# Designing a minibinder for a two-component system response regulator

The target is a two-component system response regulator from unclassified Elusimicrobiota, possibly a single domain of it.

Target sequence: MVPSRLRSPNSITTPVPNYGNLEQLPAPLRPLPFQAILKTEMPKKILVAEDEPGYLDLLQISLSTEGYEVIPVDNGSSALKRAVEELPDLVLTDVRMPGLDGYHFAQSLADALGARCPKIIIMTSRDTSSAREKGAAMMSGAHALVQKPFELPELHAKIKALLEEGS

Starting binder sequence: QQFFKFDKLEDFEDFDDDDEYFDFFLKHRLKNKKRFQAKFLADFDEEEIEELGKYLLKRLSKRGGKYSIEFRLERTEDGSKLYLEIEEI

This is the structural model for those sequences.
């Protein structure tokens, strides 16, 4: 005697939540005006410039998991073109890339976009504890620097901090 | 908040330092401008700010003119921010 499947495919037995009175919902769950809802639900857009494909994939996956829209590019010239076209909220760039390096990319982007320039984080293998390295990034127009290898939560925290400043 | 100002070259060490990035950015940032401002998310201790301020002032002095460099360091629970202003006097 072999037991067969005893039931049809799973039926939905969970009751639909009853929203009979909208005023009973917490204030954050109440409907927002259409335009406010659209602004709140649109993901922040991050351009990631990194010429190492495996690392670019890692960054794209990590940032997408956090809810960001990611634009991956693998060289500085493409990065500048895509940033001007896409107008990301933040740029994450490596220093060393084919074509335009990350410092000159940051400078060029600031020049091209002025007040519309995104927040810029530079990733570097150099020691970021030195005043000279931090100063060079600052003078390039970047807003932050992270030293590779870095912990992903540290990167996410810097991204969040910079995006919350510039709304 | 802490404030730092650099406008005199006295007591600077005379380092022969050829830094391509600093010279490029100083030239570019101050081309046809008397003032440059920047904001950067990082912590600096007082020694680092003094080193950077003296270094920037030395590089700027090689370009002619007189400059004032001011930093403002803001430390919060979420991190530290350094504000920079360079002004040609």
């Amino acid at each position: 005697m072999v037991p067969s499947r005893l039931r049809s495919p799973n039926s939905i037995t969970t009751p639909v939540p009853n929203y009979g009175n909208l005023e009973q919902l917490p204030a954050p769950l109440r409907p927002l005006p259409f335009q406010a809802i659209l602004k709140t639900e649109m993901p922040k857009k991050i351009l990631v410039a990194e010429d190492e494909p495996g690392y670019l994939d890692l960054l794209q996956i990590s940032l997408s998991t956090e809810g960001y829209e990611v634009i991956p590019v693998d060289n500085g010239s493409s990065a500048l073109k895509r940033a001007v076209e896409e107008l990301p909220d933040l740029v994450l760039t490596d220093v060393r890339m084919p074509g335009l390096d990350g410092y000159h990319f940051a400078q060029s982007l600031a020049d091209a976009l002025g007040a519309r320039c995104p927040k810029i984080i530079i990733m570097t293998s150099r020691d970021t504890s030195s005043a000279r390295e931090k100063g060079a990034a600052m003078m390039s127009g970047a807003h932050a620097l992270v030293q590779k290898p870095f912990e992903l939560p540290e990167l996410h925290a810097k991204i969040k901090a910079l995006l919350e400043e510039g709304s | 908040q802490q404030f730092f100002k650099f406008d005199k070259l006295e007591d600077f060490e005379d380092f022969d330092d050829d830094d391509e990035y600093f010279d490029f950015f100083l030239k570019h940032r101050l081309k046809n401008k008397k003032r440059f401002q920047a904001k950067f998310l990082a912590d600096f201790d007082e020694e680092e700010i003094e080193e950077l301020g003296k270094y920037l002032l030395k590089r700027l002095s090689k370009r002619g003119g007189k400059y004032s460099i001011e930093f403002r360091l803001e430390r919060t629970e979420d991190g530290s921010k350094l504000y920079l202003e360079i002004e040609e006097i």

All structures here are computed, and every binding outcome is a prediction drawn from them, not a measurement.

## Step 1: K39Y

What does tyrosine do in place of lysine on the binder's second strand?

Prediction: Binding is essentially unchanged, so the starting design remains the incumbent, the best so far. Lys39 forms a salt bridge with target Glu165. Tyr39 instead hydrogen-bonds to target Lys119 and lies against His143 and Leu162, apparently an even trade.

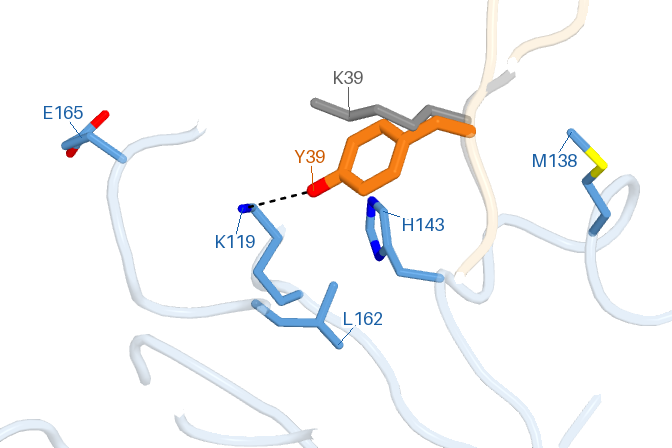
K39Y near target Lys119, His143, Leu162 and Glu165, with the old side chain gray, the new one orange and target residues blue. Only one of the repeated predictions is pictured each time, with dashes for its possible hydrogen bonds; the text goes by what most predictions agree on, which may be fewer bonds.

## Step 2: F40L

How does leucine compare with phenylalanine at the next position?

Prediction: F40L outperforms the incumbent in silico and replaces it. Both side chains occupy a pocket formed by target Lys134, Ala137, Met138 and Ala142 through Leu145. Binder Leu41 leaves target Leu162, but gains contact with Ala144 and a backbone hydrogen bond to Leu145. The smaller leucine may let the binder's strand pair more closely with the target's.

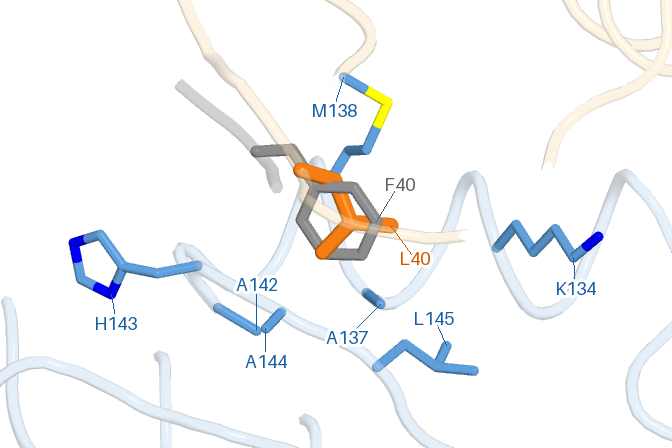
F40L among target Lys134, Ala137, Met138 and Ala142 through Leu145.

## Step 3: F24L, R29L and F44L

What follows from placing leucines in the first helix and a loop?

Prediction: The variant is far less likely to bind, by the model, and is dropped. In the incumbent, Phe24 touches target His104, Phe44 touches target Lys134, and Arg29 hydrogen-bonds to target Gln107 and the backbone of Met139 and Ser140. Leucine's side chain cannot supply such bonds, but the variant cannot be reliably placed on the target, and no substitution can be blamed alone.

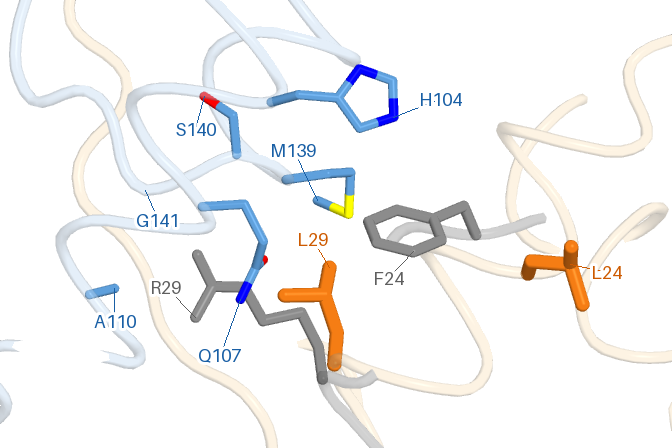
R29L and F24L near target His104, Gln107, Met139 and Ser140, with the variant laid onto the earlier design's pose.

## Step 4: H28R

Does arginine differ from histidine at this site in the first helix?

Prediction: Binding stays about level, and the incumbent stands. His28 hydrogen-bonds to target Gln107 and Asp111. Arg28 still rests against Gln107 and forms a salt bridge with Asp111, so one polar arrangement seems to stand in for another.

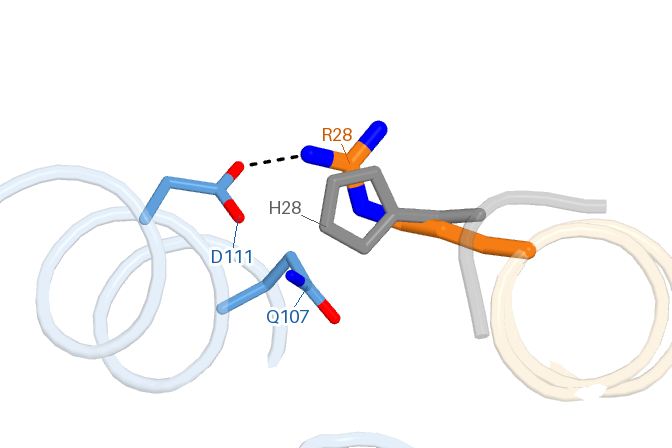
H28R beside target Gln107 and Asp111.

## Step 5: F25R

What happens when an aromatic residue in that helix becomes charged?

Prediction: F25R performs much like the incumbent in silico and is not kept. Phe25 spreads across target Tyr103, His104, Gln107, Met139 and Ser140, whereas Arg25 retains only Gln107. Small gains appear elsewhere, such as binder Leu52 meeting target Ala131, but the contacts do not really explain this tolerance.

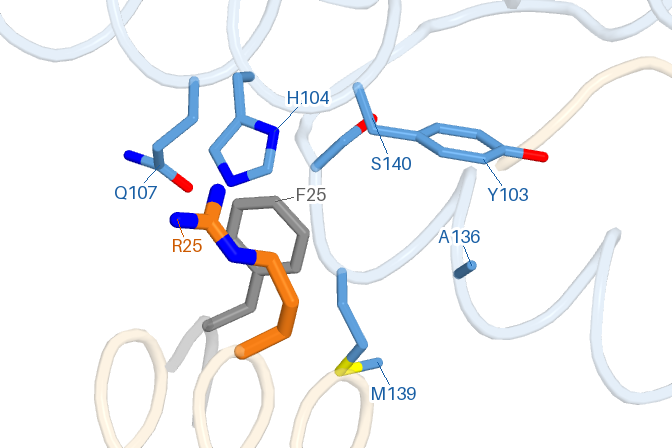
F25R near target Tyr103, His104, Gln107, Met139 and Ser140.

## Step 6: F15Y, H28N and L40F

How do substitutions in a loop, the first helix and the second strand combine?

Prediction: Binding is sharply reduced, and the incumbent stays. Phe15 only grazes target Arg132, and Tyr15 has no lasting partner. Asn28 lacks histidine's hydrogen bonds to target Gln107 and Asp111. With Phe40 back, binder Leu41 loses its backbone bond to target Leu145. That mirrors step 2, although the other substitutions may share the cost.

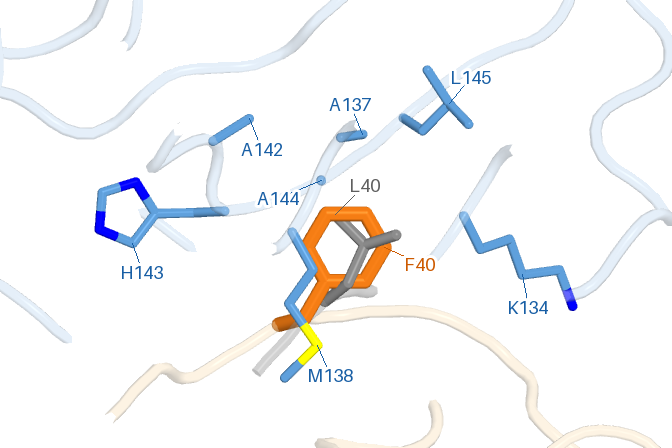
L40F among target Lys134, Ala137, Met138 and Ala142 through Leu145.

## Step 7: Y21E

What is the effect of exchanging tyrosine for glutamate in the first helix?

Prediction: Y21E is expected to strengthen binding and joins F40L in the incumbent. Tyr21 hydrogen-bonds to target Asp101 and leans on Tyr103 and His104. Glu21 keeps the His104 contact and forms a salt bridge with target Arg132. That attraction plausibly outweighs both the lost contacts and the like charge of nearby Asp101.

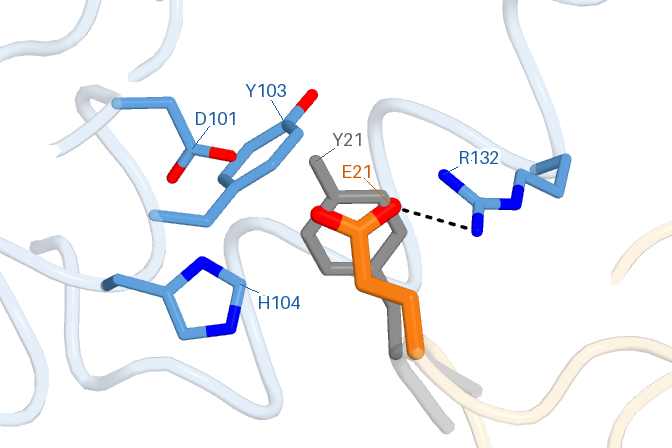
Y21E near target Asp101, Tyr103, His104 and Arg132.

## Step 8: F24S

Does it matter if another ring in this helix gives way to serine?

Prediction: Binding is about the same, so Phe24 stays. In the incumbent it merely brushes target His104 and Gln107, and Ser24 makes no persistent contact. The ring appears dispensable here, which hints that the other substitutions matter more in step 3.

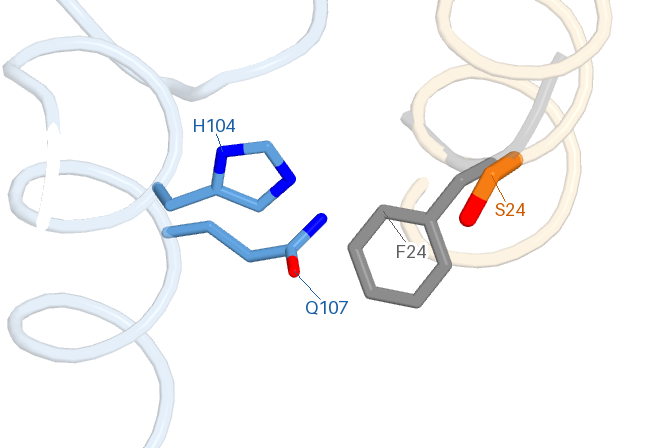
F24S beside target His104 and Gln107.

## Step 9: K5R, D14G and K34R

What comes of altering the first strand and two loop positions?

Prediction: The set neither stabilizes nor destabilizes the modelled complex appreciably, and it is left behind. None of these binder positions holds a consistent contact with the target before or after, which probably explains the indifference.

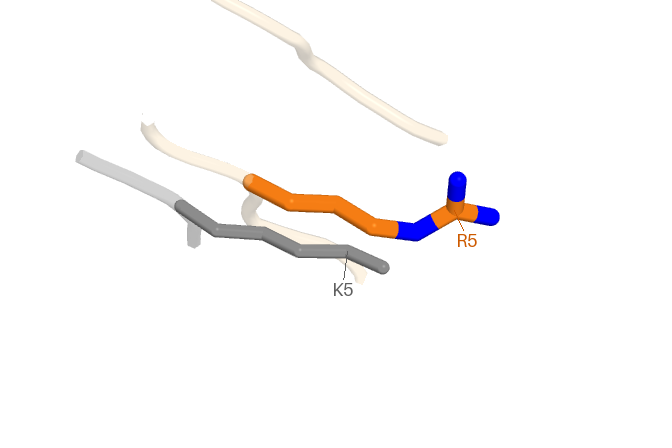
K5R, with no target residue close enough to be drawn.

## Step 10: E48L

How does leucine fare in place of glutamate in the second helix?

Prediction: The variant is about as likely to bind, by the model, and the incumbent holds. Glu48 forms a salt bridge with target Lys134, while Leu48 nestles against Ala131 and Lys134. Lysine offers both a charged tip and a hydrocarbon stem, so either chemistry may suit it.

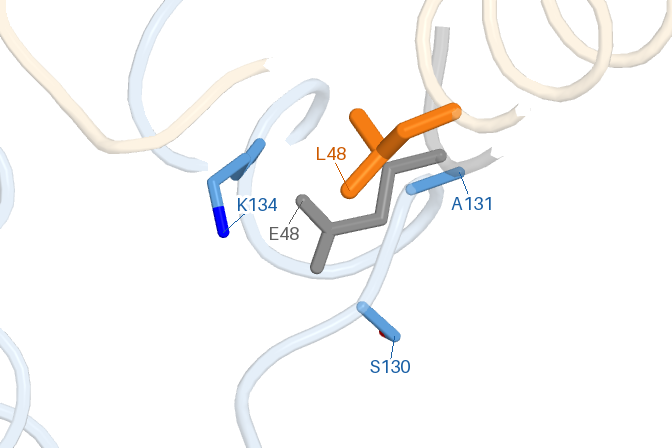
E48L near target Ser130, Ala131 and Lys134.

## Step 11: H28K, F36V and K58F

What results from editing both helices and the second strand together?

Prediction: The combination is expected to stabilize the complex, and all three substitutions enter the incumbent. Lys28 trades histidine's hydrogen bonds for a salt bridge with target Asp111, still touching Gln107. Val36 gives up phenylalanine's contact with target Met139, and position 58 has no regular partner either way. The salt bridge is a tempting explanation, but Arg28 makes one without benefit in step 4, so the credit cannot be assigned.

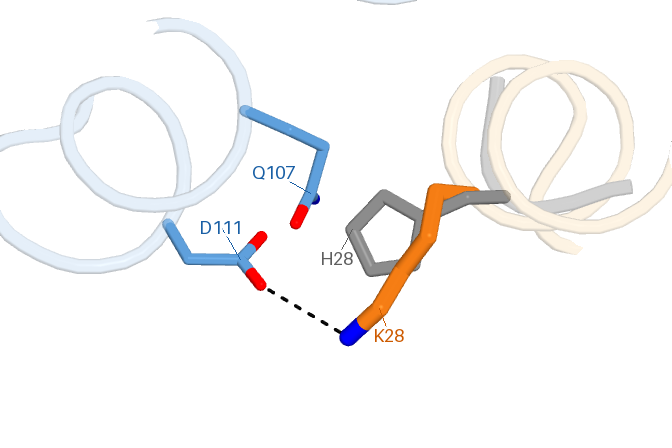
H28K beside target Gln107 and Asp111.

## Step 12: F22I, L26K and A38D

How does the design respond to isoleucine and lysine in the first helix, plus aspartate on the second strand?

Prediction: Binding is greatly weakened, and the variant is discarded. In the incumbent, Phe22 covers target Arg132, Gly135 and Ala136, Leu26 meets Met139, and Ala38 sits at the edge of Met138 and Met139. No dependable bound arrangement emerges for the variant. Charges beside the methionines could be costly, as could losing the ring, but these effects are not separated.

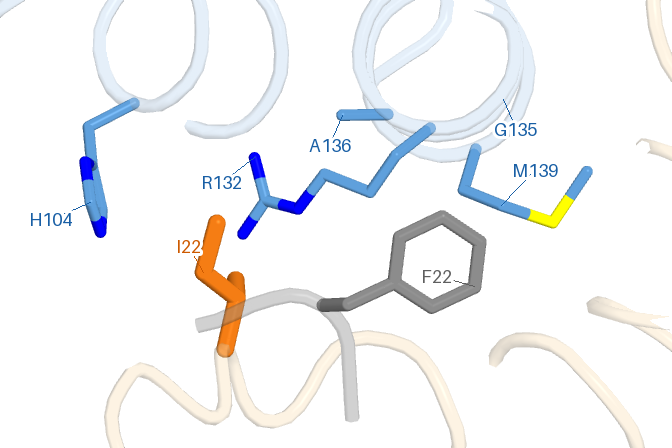
F22I near target Arg132, Gly135, Ala136 and Met139, with the variant laid onto the earlier design's pose.

## Step 13: Y55D

What does aspartate do in place of tyrosine in the second helix?

Prediction: Y55D underperforms in silico, so Tyr55 stays. Tyrosine lies against target Arg132, and Asp55 forms a salt bridge with it instead. However, binder Glu21 loses its own bridge to Arg132, and binder Arg59 now sits near that positive charge. The new pairing seems to displace an existing one while sacrificing the ring's packing.

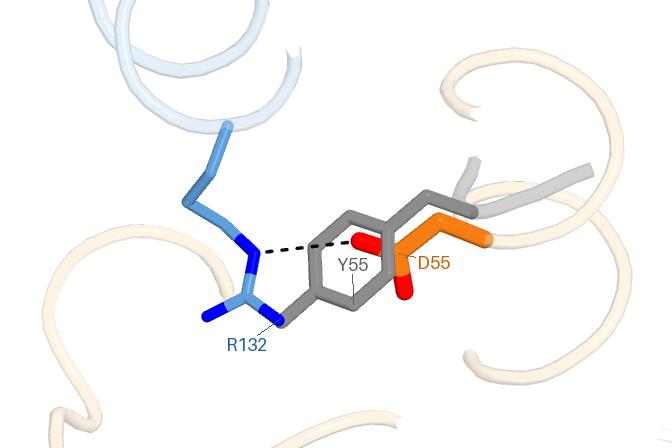
Y55D beside target Arg132.

## Step 14: R29K, L40K and L84I

What happens with lysines in the first helix and second strand, and isoleucine in the fourth strand?

Prediction: The complex is strongly destabilized in the model, and the incumbent remains. Lys29 and Ile84 preserve their predecessors' contacts with target Met139 and Met138, respectively. Lys40 touches only target Met138 and Gly141, abandoning most of leucine's pocket. A charge in that largely nonpolar site is the likeliest cause, though it is not tested alone.

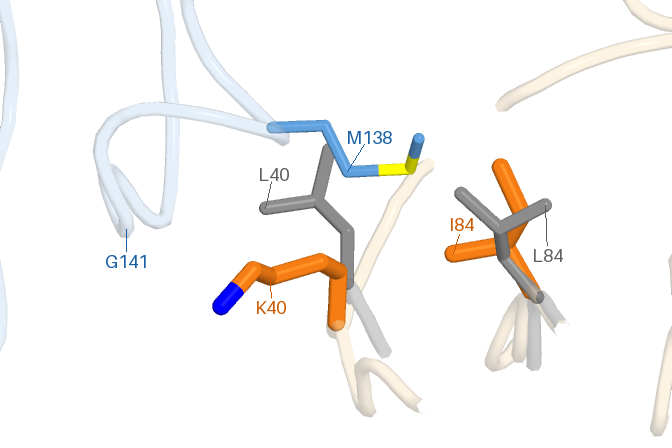
L40K and L84I near target Met138 and Gly141, with the old binder laid onto the new pose.

## Step 15: L52F

How does phenylalanine compare with leucine in the second helix?

Prediction: Binding is markedly reduced, and Leu52 is retained. Leucine fits against target Ala131 and Gly135, and Phe52 also reaches Met139. Meanwhile, binder Leu26 loses target Met139, and binder Leu40 loses target Lys134 and Ala137. The ring probably crowds the target's helix and disturbs the surrounding fit.

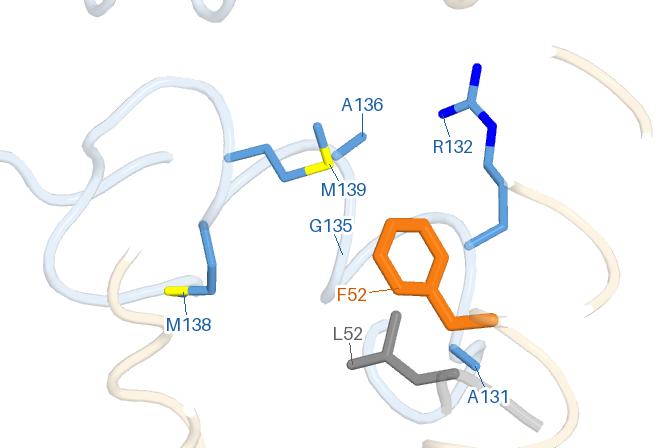
L52F near target Ala131, Gly135 and Met139.

## Step 16: F25V

What does a small, branched side chain do at position 25?

Prediction: F25V roughly matches the incumbent in silico and is not adopted. Val25 keeps phenylalanine's contacts with target Tyr103, Met139 and Ser140 but loses His104 and Gln107, while binder Glu21 gains a salt bridge with target Arg96. Together with step 5, this suggests a permissive position.

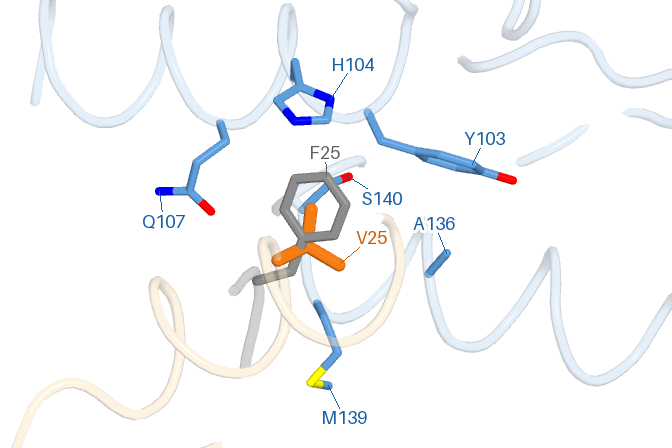
F25V near target Tyr103, His104, Gln107, Met139 and Ser140.

## Step 17: A42R

What is the effect of arginine in place of alanine on the second strand?

Prediction: A42R is less likely to bind, by the model, and is set aside. Ala42 only skims target Leu145. Arg42 presses against target Lys134, bringing positive charges together, and binder Leu40 loses its contact with that lysine. Repulsion and added bulk may both contribute.

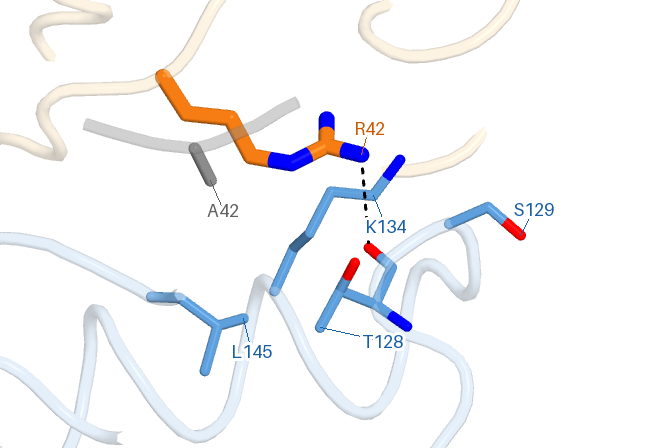
A42R near target Lys134 and Leu145.

## The overall best design

The incumbent from step 11 carries F40L, Y21E, H28K, F36V and K58F. It far outperforms the starting design in silico, and its interface is predicted with confidence.

Final binder sequence: QQFFKFDKLEDFEDFDDDDEEFDFFLKKRLKNKKRVQAKLLADFDEEEIEELGKYLLFRLSKRGGKYSIEFRLERTEDGSKLYLEIEEI

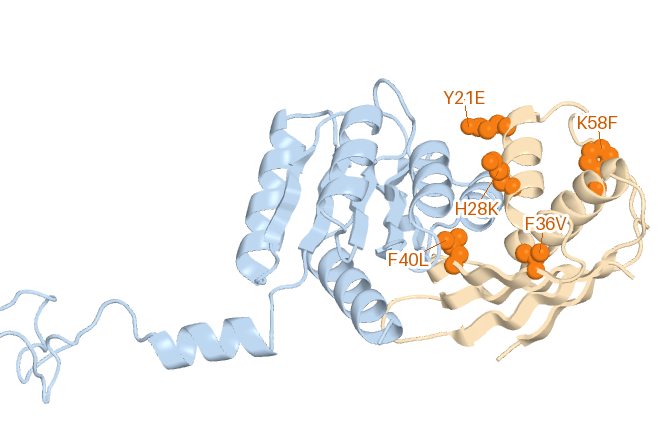
The whole final complex, with the target pale blue, the binder pale orange and side chains that differ from the start as orange spheres.

## What this target wants from a binder

The predictions favor well-fitted nonpolar side chains around the target helix spanning Ala131 to Met139. Binder position 40 does better with leucine than phenylalanine, beside Leu41, whose backbone pairs with target His143 and Leu145. Position 52 also favors leucine over phenylalanine. Binder Phe22, Leu26, Arg29 and Leu84 complete this patch, though none is tested alone.

Around it, the predictions favor glutamate at binder position 21 and tyrosine at 55, both engaging target Arg132. Binder Lys28 complements target Asp111, but its individual value is uncertain. Positions 24, 25, 39 and 48 tolerate the single substitutions tried.

Avoid extra bulk at 40 and 52, aspartate at 55, and arginine at 42 beside target Lys134. Charges at 26, 38 and 40 are also suspect, on the weaker evidence of combined substitutions. A new contact is best judged together with the contacts it displaces.